Researcher: The surface this nanobody covers on Allobranchiibius orotate phosphoribosyltransferase spans helices, strands and loops, mixing hydrophobic and charged side chains. Numbering runs sequentially along each chain, without an antibody scheme.

Target: MEPDDLLSLMGARRGHFVFESGYHGDLWLDLDGMFAAPAQLASILNDLSRQIAAVGPDVVCGPMTGGALVAFAVATKLEVGFRWIYREQTPSGQGLFPYRYYLDAAGAELANQRVVVVDDVINAGSATRETLRLLREQHAIPVAVAALLTLGQAPEKLARDEGLDLVTLANAESPLWMPDHCPLCAADEPVTSA

Starting nanobody: QVQLQESGGGLVQAGGSLRLSCAASGSISSLIFAGWYRQAPGKEREFVAAIILEVYTFYADSVKGRFTISRDNAKNTVYLQMNSLKPEDTAVYYCAVVPRVSDRDLYWGQGTQVTVSS

Modeller: All structures and binding effects discussed here are computed predictions, not laboratory measurements.

Researcher: Does F33L/Y56V/Y59V/V98L hurt binding?

Modeller: Yes, predicted binding suffers badly. In the starting binder, F33 rests against target M64 and W84, Y56 against F72, and V98 against T65, while Y59 grazes A106. The variant cannot be placed reliably. Losing three aromatic rings may strip away packing, but no mutation can be singled out.

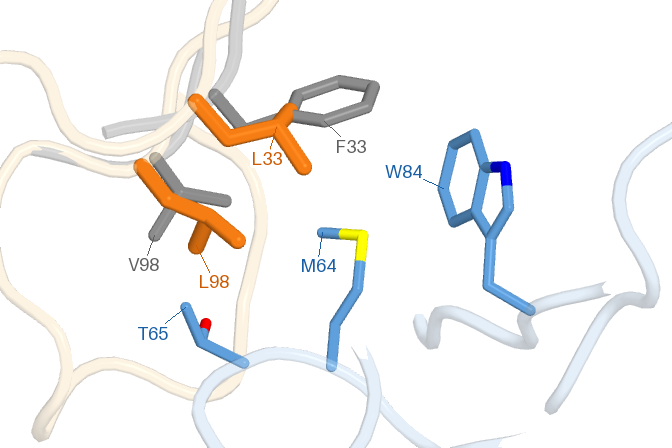
V98L and F33L near target M64, T65 and W84, with old side chains gray, new ones orange and target residues blue. Only one of the repeated predictions is pictured each time, with dashes for its possible hydrogen bonds; the text follows the consensus of the predictions, so the two can differ.

Researcher: Does binding get worse or better with V98A alone?

Modeller: Much better, the prediction says, and this becomes the baseline. Alanine still touches target T65. Binder V101 and D103 gain backbone-to-backbone hydrogen bonds with target G66 and T65, and binder E44 gains a salt bridge to target R100. The smaller side chain probably lets CDR3 settle closer.

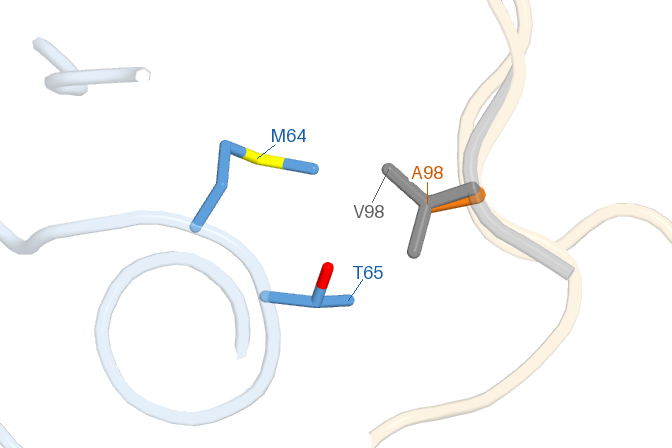
V98A beside target M64 and T65.

Researcher: Does D103H outperform that baseline?

Modeller: No, it is predicted to underperform. Histidine keeps a backbone hydrogen bond to target T65, but the backbone-to-backbone one disappears, as does binder E44's salt bridge. A new bridge from binder R104 to target D119 apparently cannot compensate.

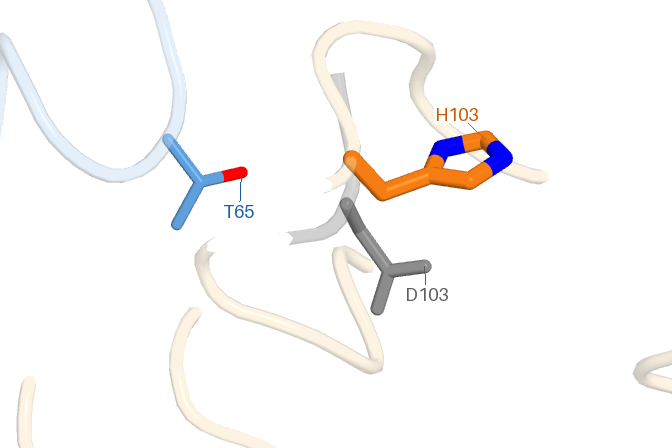
D103H beside target T65.

Researcher: Characterise the effect of I52L/A98V/R104D/L106P.

Modeller: Strongly unfavourable in the model. Binder L52 trades target W84 for L69 and F72, P106 still touches target Y86, and the new aspartate forms a salt bridge with target R87. Valine at 98 adds target M64, but both backbone-to-backbone bonds vanish. That fits valine crowding the loop, although the other mutations may contribute.

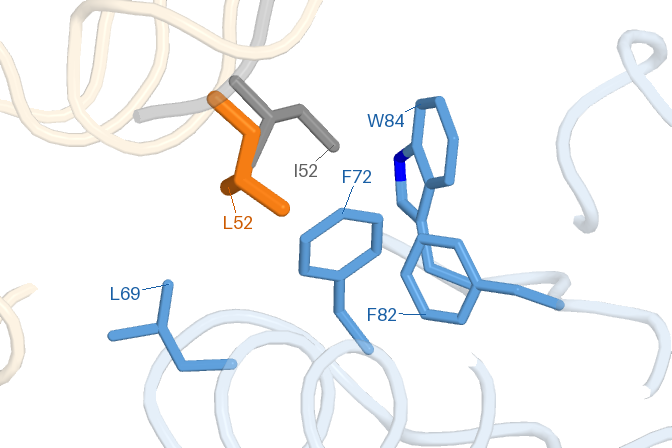
I52L among target L69, F72, F82 and W84.

Researcher: What is the net effect of R104W?

Modeller: A large predicted loss. Tryptophan removes a positive charge beside target R87 and lies against that residue, but gives up the backbone hydrogen bond to it. Binder V101 also loses its bond to target G66, suggesting that the bulky ring displaces CDR3.

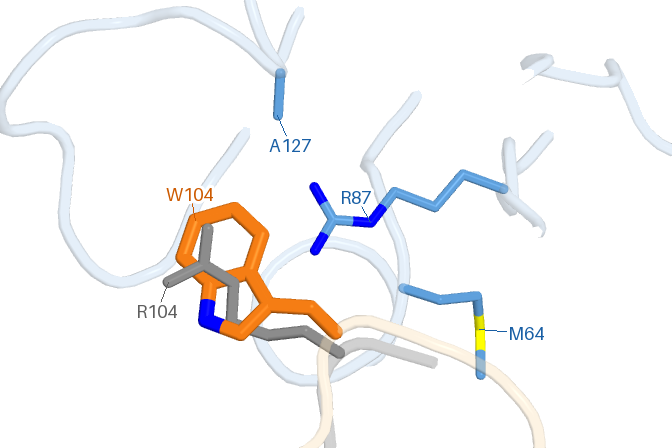
R104W near target M64, R87 and A127.

Researcher: Classify binding with F33H/I52L/S102D/R104K as increased, decreased or unchanged.

Modeller: Sharply decreased in the prediction, with no dependable binding geometry. Binder S102 normally hydrogen-bonds to target D32, which could repel an aspartate, and histidine may replace F33 poorly against target M64 and W84. Neither explanation is isolated here.

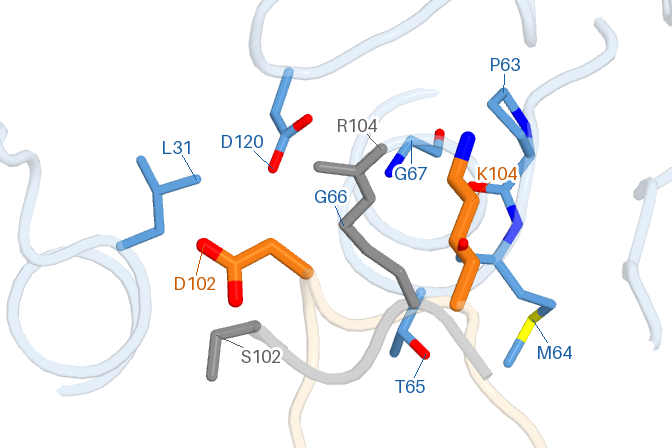
R104K and S102D overlaid on the baseline pose, near target L31, M64, T65, G66 and D120.

Researcher: Does I32L/L53F/Y56H/A98V hurt binding?

Modeller: Yes, it is expected to hurt greatly. Baseline I32, L53 and Y56 together cover target L69 and F72. The variant reshapes that hydrophobic cover and restores the less favoured valine at 98, but its placement is too uncertain to reveal new contacts.

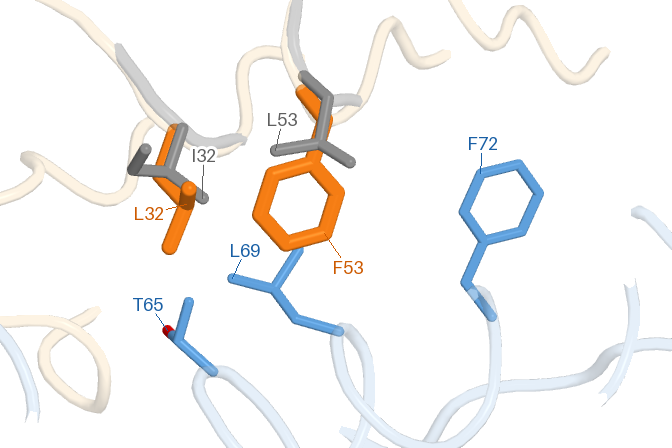
L53F and I32L overlaid on the baseline pose, near target T65, L69 and F72.

Researcher: Is binding worse or better with L106F?

Modeller: Better, by prediction, so it joins V98A in the baseline. Leucine at this CDR3 position touches target Y86, whereas phenylalanine reaches both Y86 and M64. The broader ring plausibly fills hydrophobic space between them.

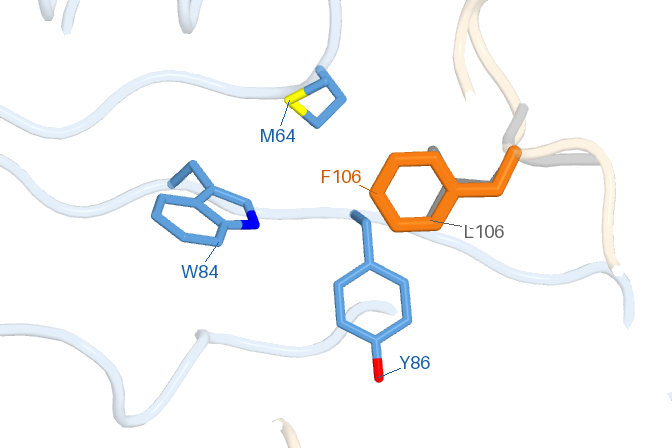
L106F beside target M64, W84 and Y86.

Researcher: Does I52V/L53M/V101K/S102N outperform the updated baseline?

Modeller: No, its computed binding falls far short, and no convincing complex emerges. Baseline I52 and L53 meet hydrophobic target residues, V101 sits against target D32 and F35, and S102 hydrogen-bonds to D32. Burying lysine beside F35 could be costly, but any of the four mutations might matter.

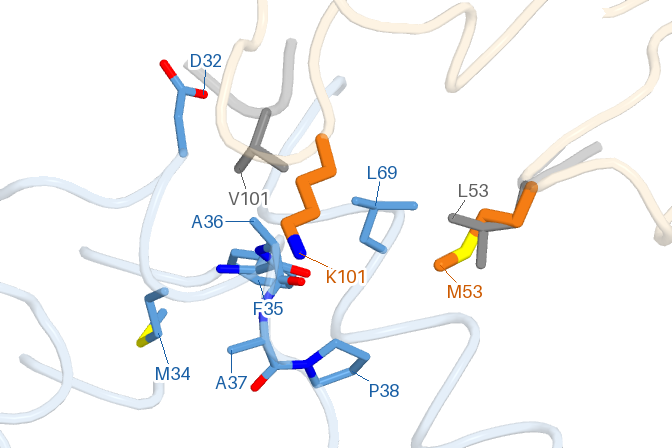
V101K and L53M overlaid on the baseline pose, near target D32, F35 and L69.

Researcher: How would you characterise V55T?

Modeller: Neutral: predicted binding is about the same. Neither side chain at this CDR2 position makes lasting contact with the target, so the added hydroxyl has no evident partner there. The baseline stands.

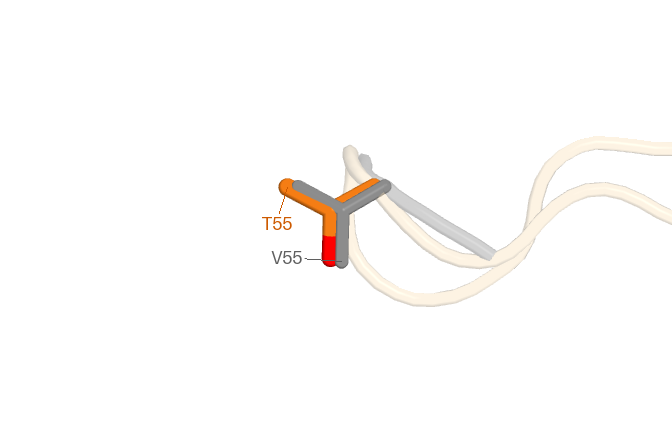
V55T, with no target residue close enough to draw.

Researcher: What is the net effect of R100Y in the binder?

Modeller: A large loss in modelled binding. Arginine only brushes target D32 and T65. Tyrosine presses against D32, while binder A98 loses contact with T65. The ring may shift CDR3, so even a lightly touching residue is not necessarily free to change.

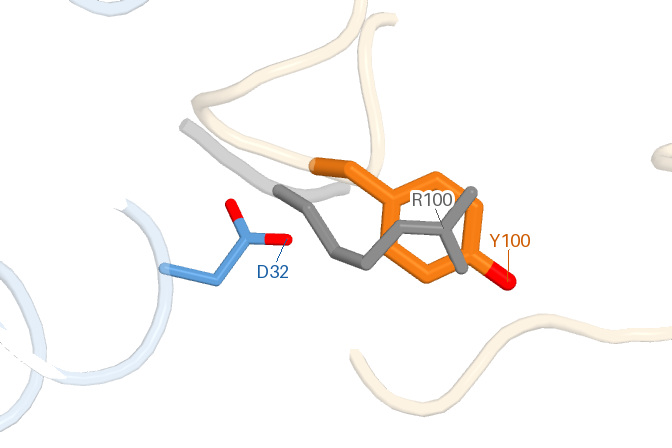
R100Y beside target D32.

Researcher: Is binding increased, decreased or unchanged with S30R?

Modeller: Essentially unchanged in the prediction, and the mutation is not kept. Neither serine nor the longer, charged arginine engages the target consistently from this CDR1 position.

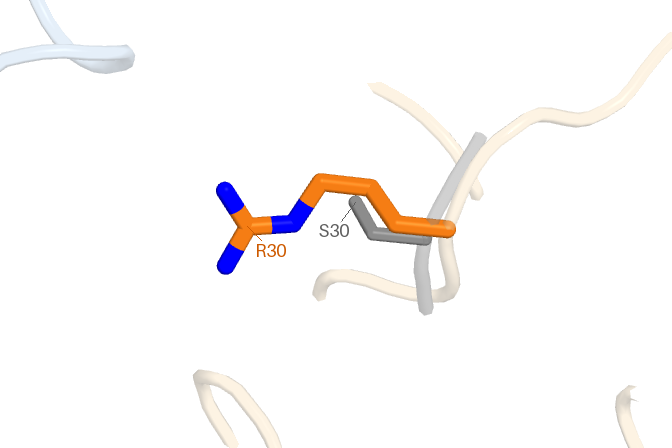
S30R, with no target residue near enough to show.

Researcher: Does V101T hurt binding?

Modeller: Yes, severely, according to the model. Threonine keeps valine's contacts and adds hydrogen bonds to target D32. Despite other gains, binder I32 loses target T65 and L69, and binder A50 loses target W84. Satisfying the hydroxyl may pull the interface away from more valuable packing.

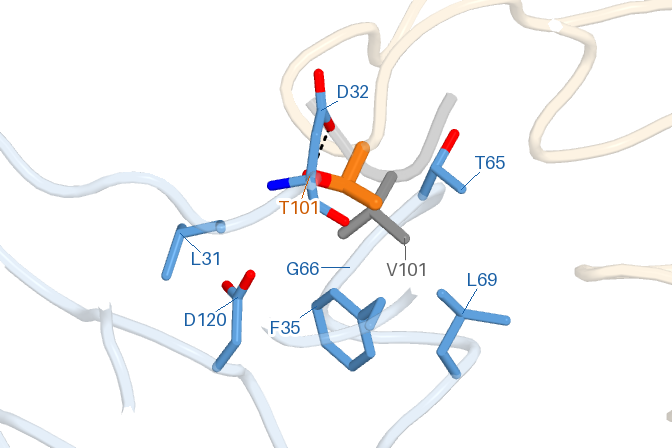
V101T among target D32, F35, T65, G66 and L69.

Researcher: Does S30R/I52L/V55T/V101P make binding worse or better?

Modeller: Better, as predicted binding goes, and all four enter the baseline. Binder P101 gives up target D32, keeps F35 and the backbone bond to G66, and gains L69. Binder L52 leaves target W84, keeps F82, and gains L69 and F72. Proline is nonpolar and may also stiffen CDR3. Since S30R and V55T are neutral alone and still lack stable contacts, the gain probably comes from I52L, V101P or both.

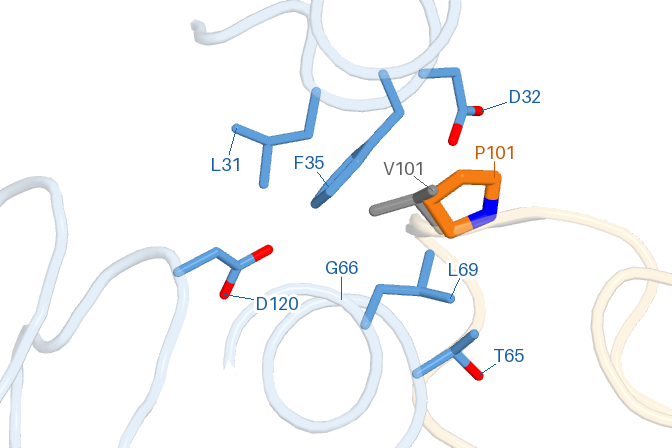
V101P among target D32, F35, G66 and L69.

Researcher: Does adding L53F outperform this baseline?

Modeller: No, it is expected to bind less well. Phenylalanine in CDR2 keeps target L69 and adds F72, so the contacts do not explain the decline.

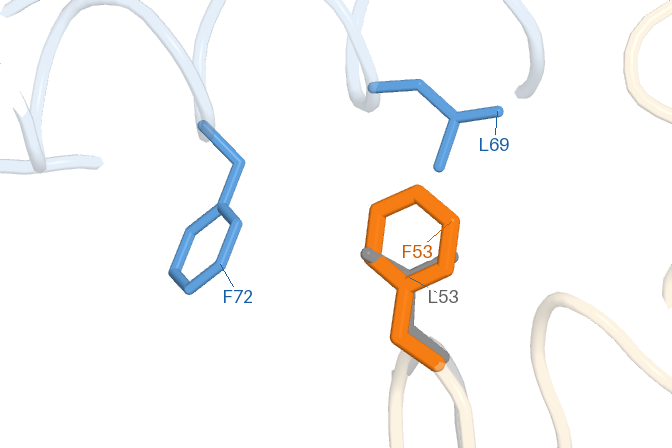
L53F beside target L69 and F72.

Researcher: Characterise the effect of F58L/A98L/D103G/F106M.

Modeller: Very unfavourable: predicted binding drops, leaving no trustworthy pose. The binder loses the F58 ring from target F72, F82 and W84, and the F106 ring from target M64 and Y86. Leucine may also crowd target T65 while glycine loosens CDR3, but these effects cannot be separated.

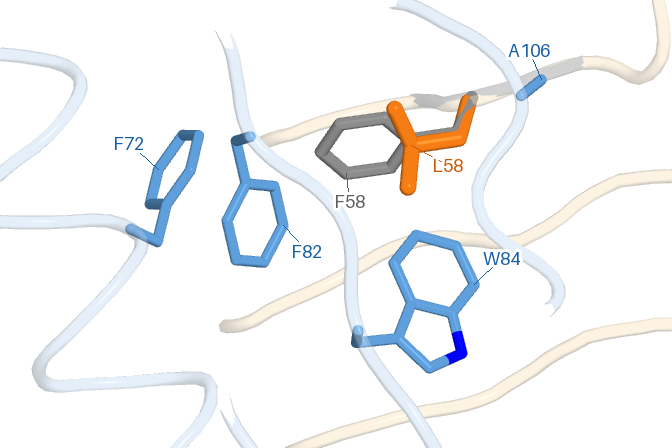
F58L overlaid on the baseline pose, near target F72, F82, W84 and A106.

Researcher: Which design comes out best overall?

Modeller: The one carrying S30R/I52L/V55T/V98A/V101P/L106F. Its interface is modelled confidently, and it is predicted to bind far better than the start.

Its sequence: QVQLQESGGGLVQAGGSLRLSCAASGSISRLIFAGWYRQAPGKEREFVAAILLETYTFYADSVKGRFTISRDNAKNTVYLQMNSLKPEDTAVYYCAVAPRPSDRDFYWGQGTQVTVSS

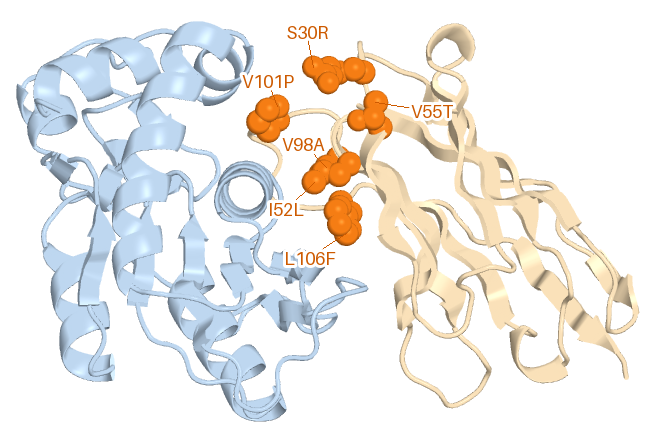
The final complex, with the target pale blue, the binder pale orange and side chains that differ from the start as orange spheres.

Researcher: What does this target want from a binder?

Modeller: The predictions favour a CDR3 whose backbone pairs with target T65 and G66. That goes with a small alanine at binder position 98, aspartate at 103, and nonpolar valine or proline at 101 against target F35, while binder S102 hydrogen-bonds to target D32.

They also favour broad hydrophobic cover. Phenylalanine at binder 106 spans target M64 and Y86. The binder's aromatic F33, Y56 and F58 and aliphatic I32, L52 and L53 cover the patch around target L69, F72, F82 and W84, though most are never varied alone. The framework contributes too, with binder Y37, F47 and W108 adding packing, and E44 and R45 pairing with target R100 and E88.

Binder positions 30 and 55 tolerate the mutations tried. The predictions argue against extra bulk at 98, a hydroxyl at 101, and the rings tried at 53, 100, 103 and 104. They favour preserving the backbone pairing and existing packing over simply adding contacts.